# Side-chain replacements in a nanobody against CcmA

The target is CcmA, the ATP-binding protein of a bacterial heme ABC exporter: MKLTADNLTCERGGRIVFAGIGFSLGEGQLMQLTGPNGAGKSSLLRLIAGLNEAAAGTLVLAGGDSDLTIGQQAHYIAHQEAVKTALTVEENLAFWRDFLGGGSLEAALEAFALSRFASFQAGLLSAGQKRRLALARLALITRRLWLLDEPTVGLDTASLARLVAVMSAHLDRGGMIIAATHVPLGRDPDLRLDLEGRT

The starting nanobody is: QVQLVESGGGLVQPRGSLRLSCAASGFTLSIQFFSWYRQAPGKEREMVSTIDRLTGSTNYSDSVKGRFTISRDNAKNTVYLHMNSLKPEDTAVYYCNAWTPLDDPWGQGTQVTVSS

This is the structural model for those sequences.
């Protein structure tokens, strides 16, 4: 499985956010996205996830399911917590498992230290706890491509270590990760893409 | 942002039928799931049905299986709840909800009343 971008260009409100972006990401590889705020890191992740359309260029996931879009075969974890606030923690995870196919709720809860909060309504969680619930999807549902927008924001040291462990295990199994962050992830990235000045 | 507007609620006789609609606007390409929830007087809000916008896969609560059908029209960015064999217990405010990777927006709700 290989994600290839060629001449990707993103426009926002008639202005070029970035242009001419190319990369090739293979199995077991981590790409780190860097650049100042507003340089287009979130825009690039959303474009790969199929939440925006490119102004130009191509994006191909070779070795995936040809009946699915790239976004349907990826995890996209936004910088804000998109959890179902009317559901409990375990109901959020059961919802994803039932629709997307997945493993053990218990294992996903344990991966991010959420077991004692399983019956809590997600709307009552702190921002950091909601972040961990959003990240727990990574441990619940198998997707080979991960698109992570500032995944470490709002995590304490223990939670960061848990995320790093989950990411490392994913890469070791031949998974692929694109992470927008300036924070070290516990392993050297195979690719670095700096979006500064890429207009 | 995504905005949701429900319509189609009203007063209906037992064993009657009703169709609810929920029209989505704004950044609708981001929507992955549409859901209907309901809240009866004095009860917690409960999920009724969910549809995956892209695949069409559906889920139903046990209380409505076989009586309610969720469907979508992606060209109109609209989801429907076809309610058949209505019972007084189905009396509630029905809410449309969407999930995106960025947001979990709600509509304002539409009242369904099943008279005895």
């Amino acid at each position: 499985m290989k994600l290839t971008a060629d001449n990707l260009t993103c426009e926002r409100g008639g202005r070029i956010v970035f242009a001419g972006i190319g990369f090739s990401l293979g199995e077991g590889q981590l790409m780190q996205l860097t650049g100042p705020n507003g340089a287009g890191k979130s825009s690039l992740l959303r474009l790969i996830a199929g939440l925006n359309e490119a102004a130009a260029g191509t994006l191909v996931l070779a070795g995936g399911d040809s009946d699915l879009t790239i976004g349907q075969q990826a995890h996209y974890i936004a910088h804000q917590e998109a959890v179902k606030t009317a559901l409990t923690v375990e109901e959020n995870l059961a919802f994803w498992r039932d629709f997307l196919g997945g493993g053990s709720l218990e294992a996903a809860l344990e991966a991010f230290a959420l077991s004692r909060f399983a019956s809590f309504q997600a709307g009552l969680l702190s921002a950091g706890q909601k972040r961990r619930l959003a990240l727990a999807r990574l441990a619940l549902i198998t997707r080979r491509l991960w698109l992570l927008d500032e995944p470490t924001v709002g995590l304490d040291t223990a939670s960061l270590a848990r995320l790093v462990a989950v990411m490392s295990a994913h890469l070791d199994r031949g998974g692929m990760i694109i992470a927008a962050t300036h924070v070290p992830l516990g392993r050297d990235p195979d690719l670095r893409l700096d979006l500064e000045g890429r207009t | 942002q995504v905005q949701l507007v429900e319509s189609g609620g009203g007063l209906v006789q037992p064993r009657g039928s009703l169709r609810l609609s929920c029209a989505a606007s704004g950044f609708t390409l981001s929507i992955q799931f549409f859901s209907w929830y309901r809240q009866a007087p004095g009860k917690e809000r409960e999920m009724v049905s969910t549809i995956d916008r892209l695949t069409g896969s559906t889920n139903y609560s046990d209380s409505v299986k076989g009586r309610f059908t969720i469907s979508r029209d992606n060209a109109k960015n609209t989801v429907y709840l076809h309610m058949n064999s209505l019972k007084p217990e189905d009396t509630a405010v029905y809410y449309c909800n969407a999930w995106t990777p960025l947001d979990d927006p709600w509509g304002q709700g539409t009242q369904v009343t099943v008279s005895s």

The site includes a greasy helical patch (target Phe95, Trp96, Phe99 and Leu100), a loop running through Ala82, Lys84 and Thr85, and a flank formed by Leu51 and Tyr76. All structures and binding effects here are computed, and none has been tested experimentally.

Each design makes replacements in the incumbent, the best nanobody so far. Numbering is sequential along each chain, rather than by an antibody scheme.

## Asparagine 97 to tryptophan

Problem: Is asparagine 97 to tryptophan bad news for binding?

Solution: Yes, the prediction is far worse. In CDR3, Asn97 hydrogen-bonds to target Lys84. Tryptophan adds bulk and lacks the oxygen that accepts this bond, which may explain why no reliable complex emerges.

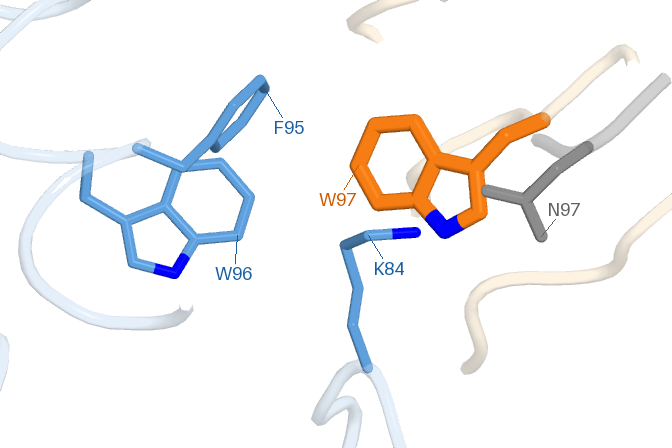
Asparagine 97 to tryptophan beside Lys84, with the old side chain gray, the new one orange and target residues blue. Only one of the repeated predictions is pictured each time, with dashes for its possible hydrogen bonds; the description keeps to bonds found in a majority of the models.

## Glutamine 32 to glutamate, proline 101 to methionine

Problem: How do glutamine 32 to glutamate and proline 101 to methionine look together?

Solution: Poor; predicted binding deteriorates. Gln32 in CDR1 has no steady contact, while Pro101 in CDR3 rests against target Leu51 and Tyr76. The new binding arrangement is uncertain, and neither replacement can be blamed individually.

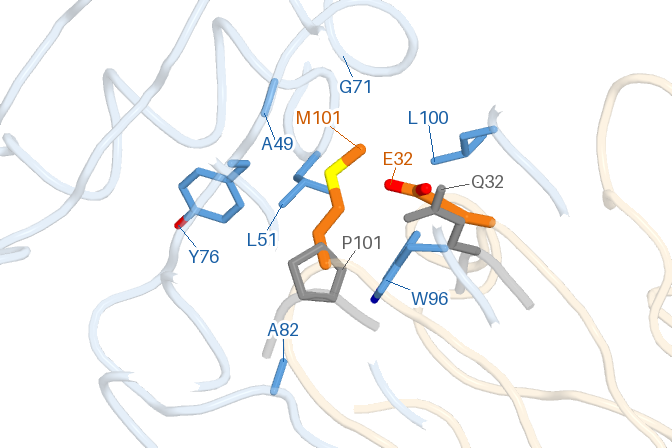
Glutamine 32 to glutamate and proline 101 to methionine, with target Leu51, Tyr76 and Trp96.

## Phenylalanine 33 to methionine, aspartate 103 to methionine

Problem: Do phenylalanine 33 to methionine and aspartate 103 to methionine weaken or strengthen the grip?

Solution: They greatly weaken the modeled grip, leaving no convincing pose. Phe33 in CDR1 touches all four residues of the target's greasy patch, whereas Asp103 only grazes target Ala82. Losing the ring is a plausible but unisolated cause.

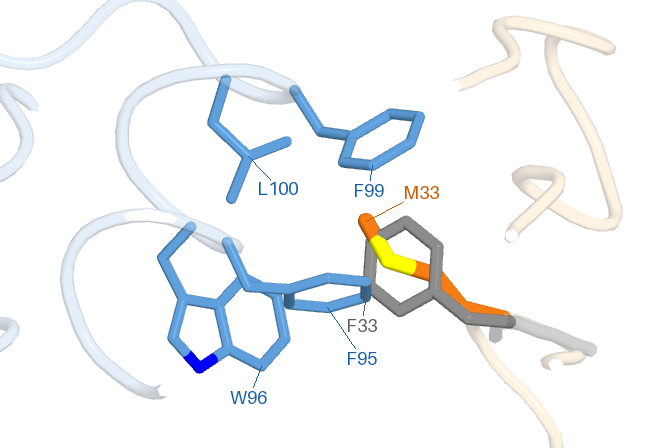
Phenylalanine 33 to methionine beside target Phe95, Trp96, Phe99 and Leu100.

## Leucine 29 to methionine, serine 35 to valine

Problem: Are leucine 29 to methionine and serine 35 to valine bad news?

Solution: Yes, predicted binding falls sharply, with no dependable pose. Both sit in CDR1, Leu29 brushing target Gly50 and Leu51, and Ser35 brushing target Lys84 and Phe95. Such light contacts do not explain the loss.

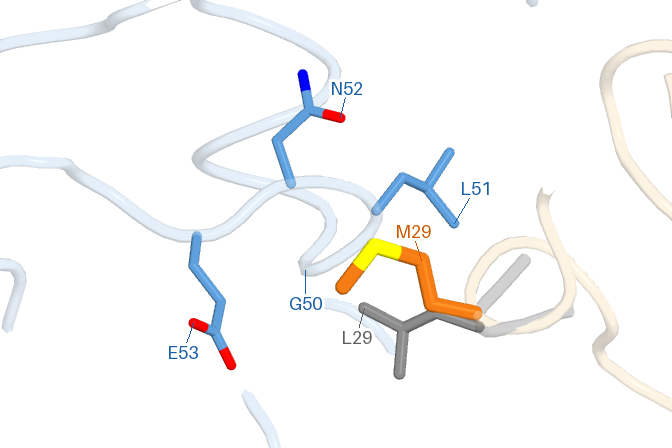
Leucine 29 to methionine near target Gly50 and Leu51.

## Serine 30 to asparagine

Problem: How does serine 30 to asparagine look for binding?

Solution: Poor; binding is expected to decline. Ser30 in CDR1 only skims target Leu51, which says little about why the larger amide leaves the pose unresolved.

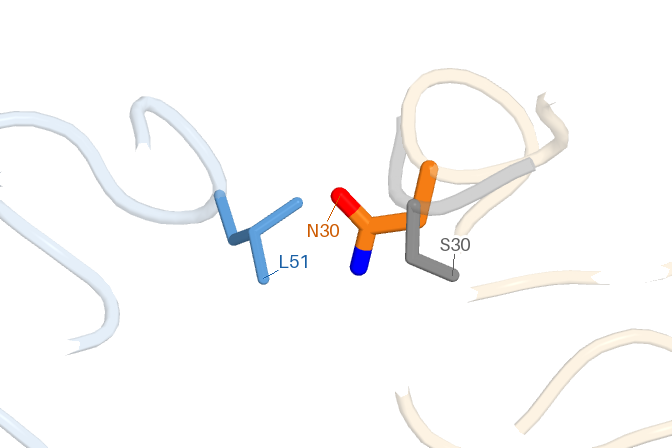
Serine 30 to asparagine near target Leu51.

## Glutamine 32 to glutamate, leucine 54 to asparagine

Problem: Do glutamine 32 to glutamate and leucine 54 to asparagine loosen or tighten the grip?

Solution: They tighten the predicted grip greatly, and this design becomes the incumbent. Position 32 still has no steady partner. In CDR2, Leu54 lay against target Gln72, which Asn54 touches only lightly. A polar side chain may suit that polar neighbor, but the contacts neither explain the gain nor divide the credit.

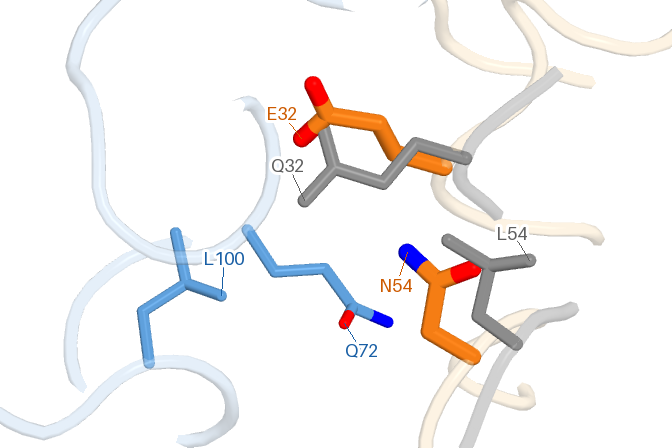
Glutamine 32 to glutamate and leucine 54 to asparagine, with target Gln72 and Leu100.

## Leucine 102 to asparagine

Problem: Is leucine 102 to asparagine bad news for binding?

Solution: Yes, the modeled loss is large, and no credible pose remains. Leu102 in CDR3 leans on target Tyr76, and a polar amide is probably a poor substitute against that ring.

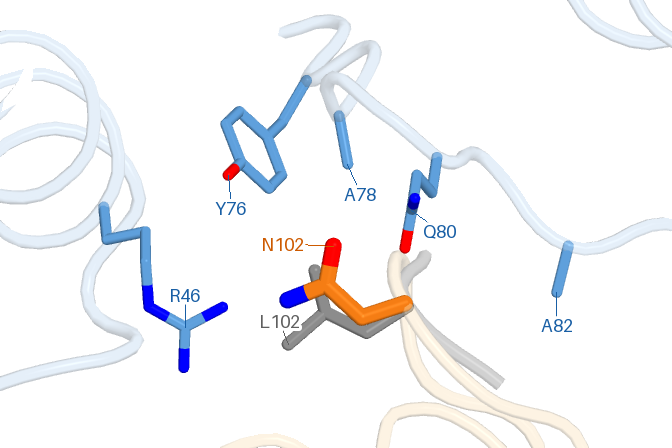
Leucine 102 to asparagine near target Tyr76, Ala78 and Ala82.

## Aspartate 104 to glycine

Problem: How does aspartate 104 to glycine look?

Solution: Very poor; predicted binding drops steeply and the pose becomes uncertain. Asp104 in CDR3 forms a salt bridge with target Lys84 and a hydrogen bond to the Thr85 backbone. Glycine has no side chain for either job and may also loosen the loop.

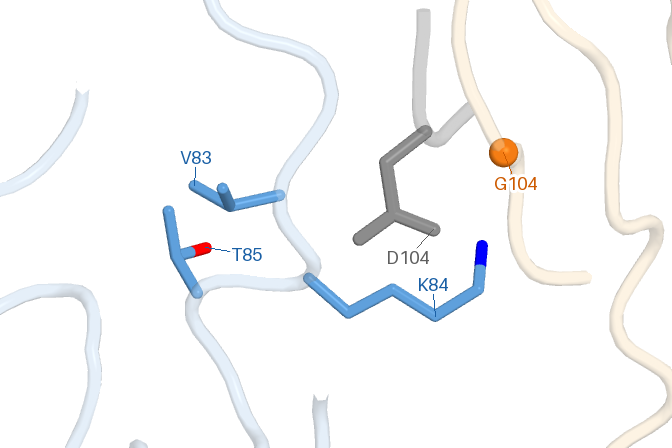
Aspartate 104 to glycine beside target Val83, Lys84 and Thr85.

## Leucine 102 to valine

Problem: Does leucine 102 to valine weaken or strengthen the grip?

Solution: It weakens the computed grip considerably. Valine only grazes target Tyr76, Ala78 and Ala82, although binder Pro101 gains contact with target Leu51. Valine is still greasy, but seems too short to reproduce leucine's packing on Tyr76.

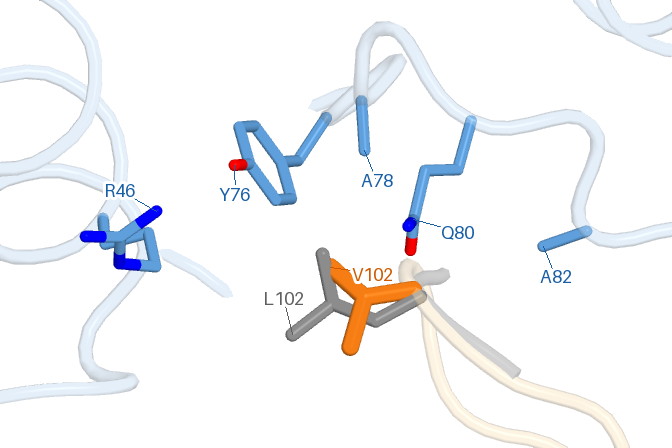
Leucine 102 to valine near target Tyr76, Ala78 and Ala82.

## Leucine 29 to phenylalanine, phenylalanine 33 to leucine

Problem: Are leucine 29 to phenylalanine and phenylalanine 33 to leucine bad news?

Solution: Yes, the prediction is much worse, with no trustworthy complex. Leu29 lightly touches target Leu51, while Phe33 presses into the greasy patch. Both designs lacking that ring suffer, suggesting it matters, though each carries a second replacement.

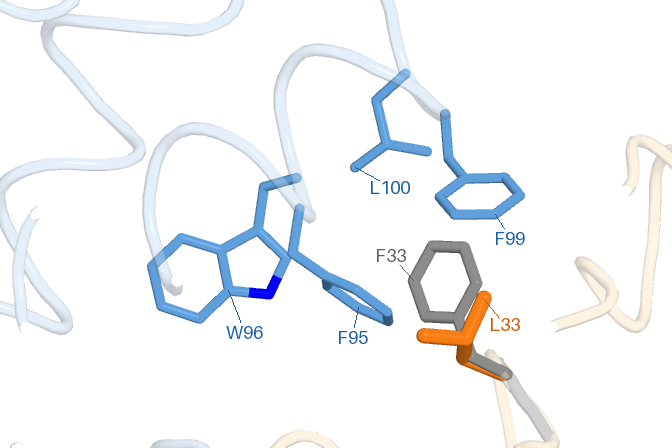
Phenylalanine 33 to leucine, overlaid on the incumbent's pose, beside target Phe95, Phe99 and Leu100.

## Asparagine 59 to phenylalanine

Problem: How does asparagine 59 to phenylalanine look for binding?

Solution: Very poor; modeled binding deteriorates sharply. This CDR2 position still meets target Phe99, and binder Pro101 gains target Leu51. However, binder Ser57, Trp99 and Asp104 lose their respective contacts with target Phe99, Ala82 and the Thr85 backbone. The bulky ring may shift the whole nanobody.

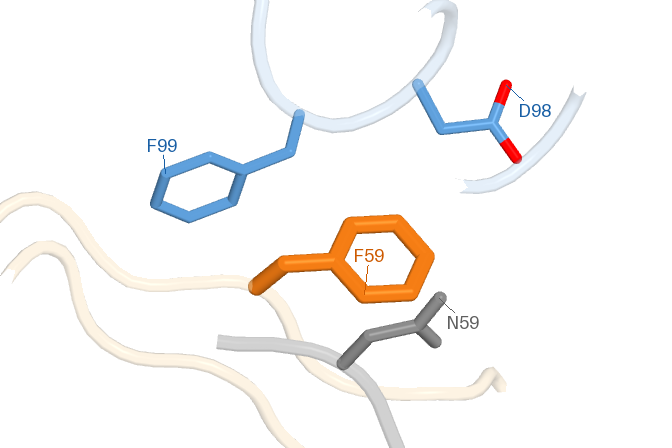
Asparagine 59 to phenylalanine beside target Asp98 and Phe99.

## Leucine 102 to isoleucine

Problem: Does leucine 102 to isoleucine loosen or tighten the grip?

Solution: It loosens the predicted grip. Isoleucine settles against target Ala78 instead of Tyr76. All three substitutes here fall short, suggesting that reaching the tyrosine takes leucine's shape as well as its greasiness.

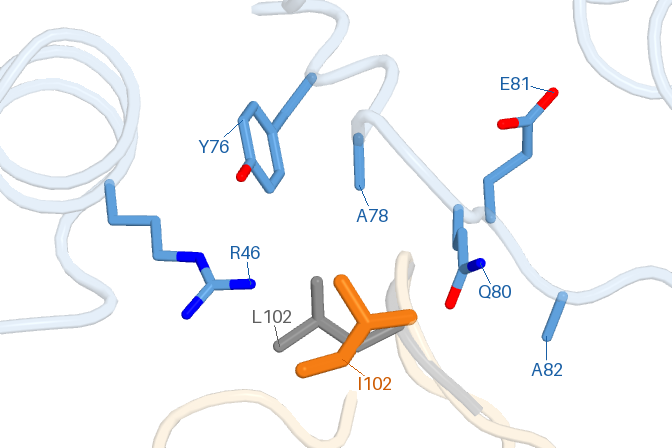
Leucine 102 to isoleucine near target Tyr76 and Ala78.

## Tryptophan 99 to leucine

Problem: Is tryptophan 99 to leucine bad news for binding?

Solution: No, it is good news in the prediction, and this design becomes the incumbent. Trp99 in CDR3 touched target Ala82, Lys84, Trp96 and Arg137 and hydrogen-bonded to the Ala82 backbone. Leucine nestles against target Val83 and Lys84. Binder Glu32 now forms a salt bridge with target Arg137, and framework Tyr37 reaches target Lys84. The smaller side chain may make room for these contacts.

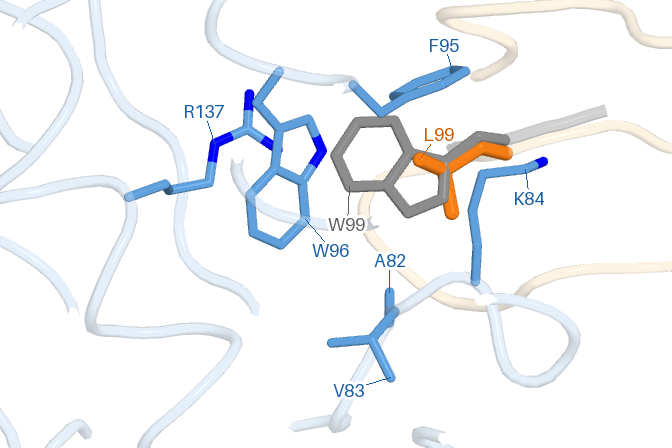
Tryptophan 99 to leucine among target Ala82, Val83, Lys84, Trp96 and Arg137.

## Leucine 99 to lysine

Problem: How does leucine 99 to lysine look?

Solution: Very poor; expected binding falls sharply, without a reliable pose. Leucine's contacts with target Val83 and Lys84 suit a hydrocarbon. Lysine would likely bury a positive charge beside another one.

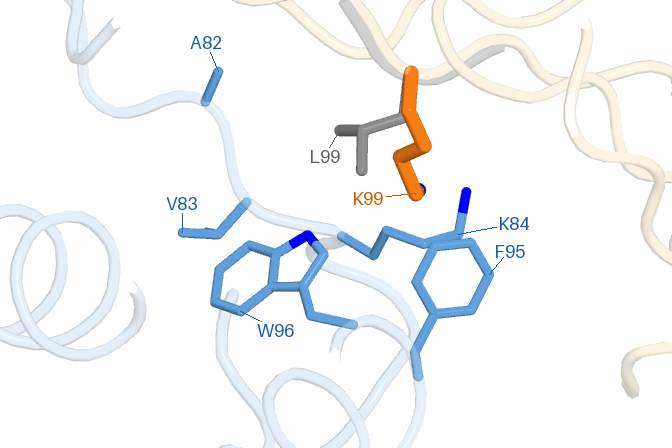
Leucine 99 to lysine, overlaid on the incumbent's pose, beside target Val83 and Lys84.

## Phenylalanine 34 to methionine, leucine 99 to aspartate

Problem: Do phenylalanine 34 to methionine and leucine 99 to aspartate weaken or strengthen the grip?

Solution: They greatly weaken the modeled grip and leave the pose in doubt. Aspartate gives up leucine's greasy surface against target Val83 and Lys84, so this spot may dislike either charge. Phe34 in CDR1 has no steady target contact, but replacing it could disturb the fold.

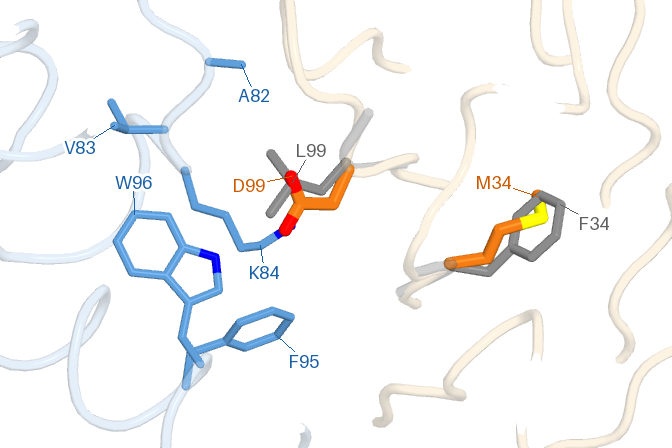
Phenylalanine 34 to methionine and leucine 99 to aspartate, overlaid on the incumbent's pose, with target Val83 and Lys84.

## Threonine 50 to leucine

Problem: Is threonine 50 to leucine bad news for binding?

Solution: Yes, the predicted loss is large, with no convincing complex. Thr50 in CDR2 already fits against target Phe95 and Phe99. Leucine is greasier but probably too big for that space.

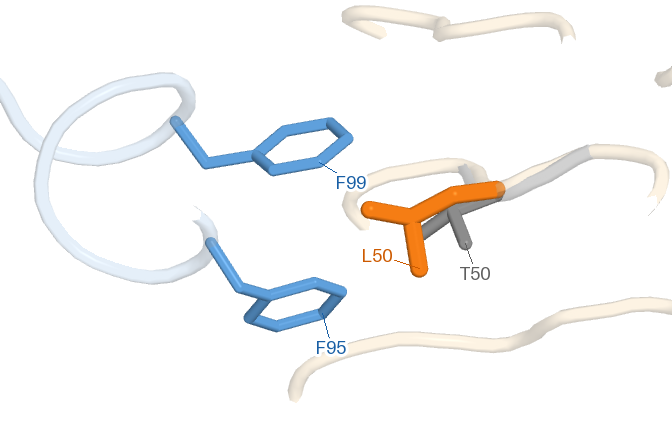
Threonine 50 to leucine, overlaid on the incumbent's pose, beside target Phe95 and Phe99.

## Proline 101 to methionine

Problem: How does proline 101 to methionine look on its own?

Solution: Promising: predicted binding improves, and this design becomes the incumbent. Proline touched only target Tyr76, while flexible, greasy methionine also reaches Leu51. Binder Leu99 gains target Phe95, and Ser35 hydrogen-bonds to target Lys84. Binder Tyr37 loses contact with that lysine, and Asp104 trades its salt bridge to it for packing. Methionine fared worse earlier alongside Glu32, so its value may depend on the intervening replacements at 54 and 99.

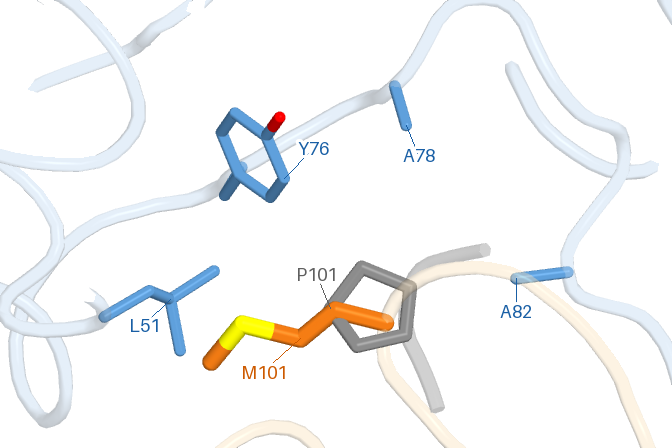
Proline 101 to methionine beside target Leu51 and Tyr76.

## What the target wants

The best design carries Glu32, Asn54, Leu99 and Met101, and its confidently modeled complex is predicted to bind far better than the start: QVQLVESGGGLVQPRGSLRLSCAASGFTLSIEFFSWYRQAPGKEREMVSTIDRNTGSTNYSDSVKGRFTISRDNAKNTVYLHMNSLKPEDTAVYYCNALTMLDDPWGQGTQVTVSS

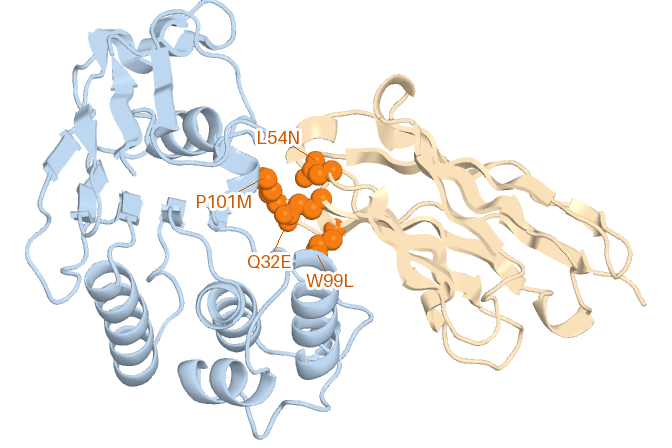
The final complex, with the target pale blue, the binder pale orange and the replaced side chains as orange spheres.

At the target's greasy patch, the predictions favor keeping aromatic Phe33, with compact Thr50 and Asn59 alongside. Around target Lys84 and Thr85, they favor polar partners: binder Ser35, Asn97 and Asp104. Binder position 99 suits a medium-sized hydrophobe, in whose presence Glu32 pairs with target Arg137. Met101 spans target Leu51 and Tyr76, while leucine outperforms every substitute tried at 102. Asn54 beside target Gln72 is supported only jointly with Glu32.

The predictions argue against extra bulk at binder positions 50, 59 and 97, charge at 99, and stripping the side chain from 104.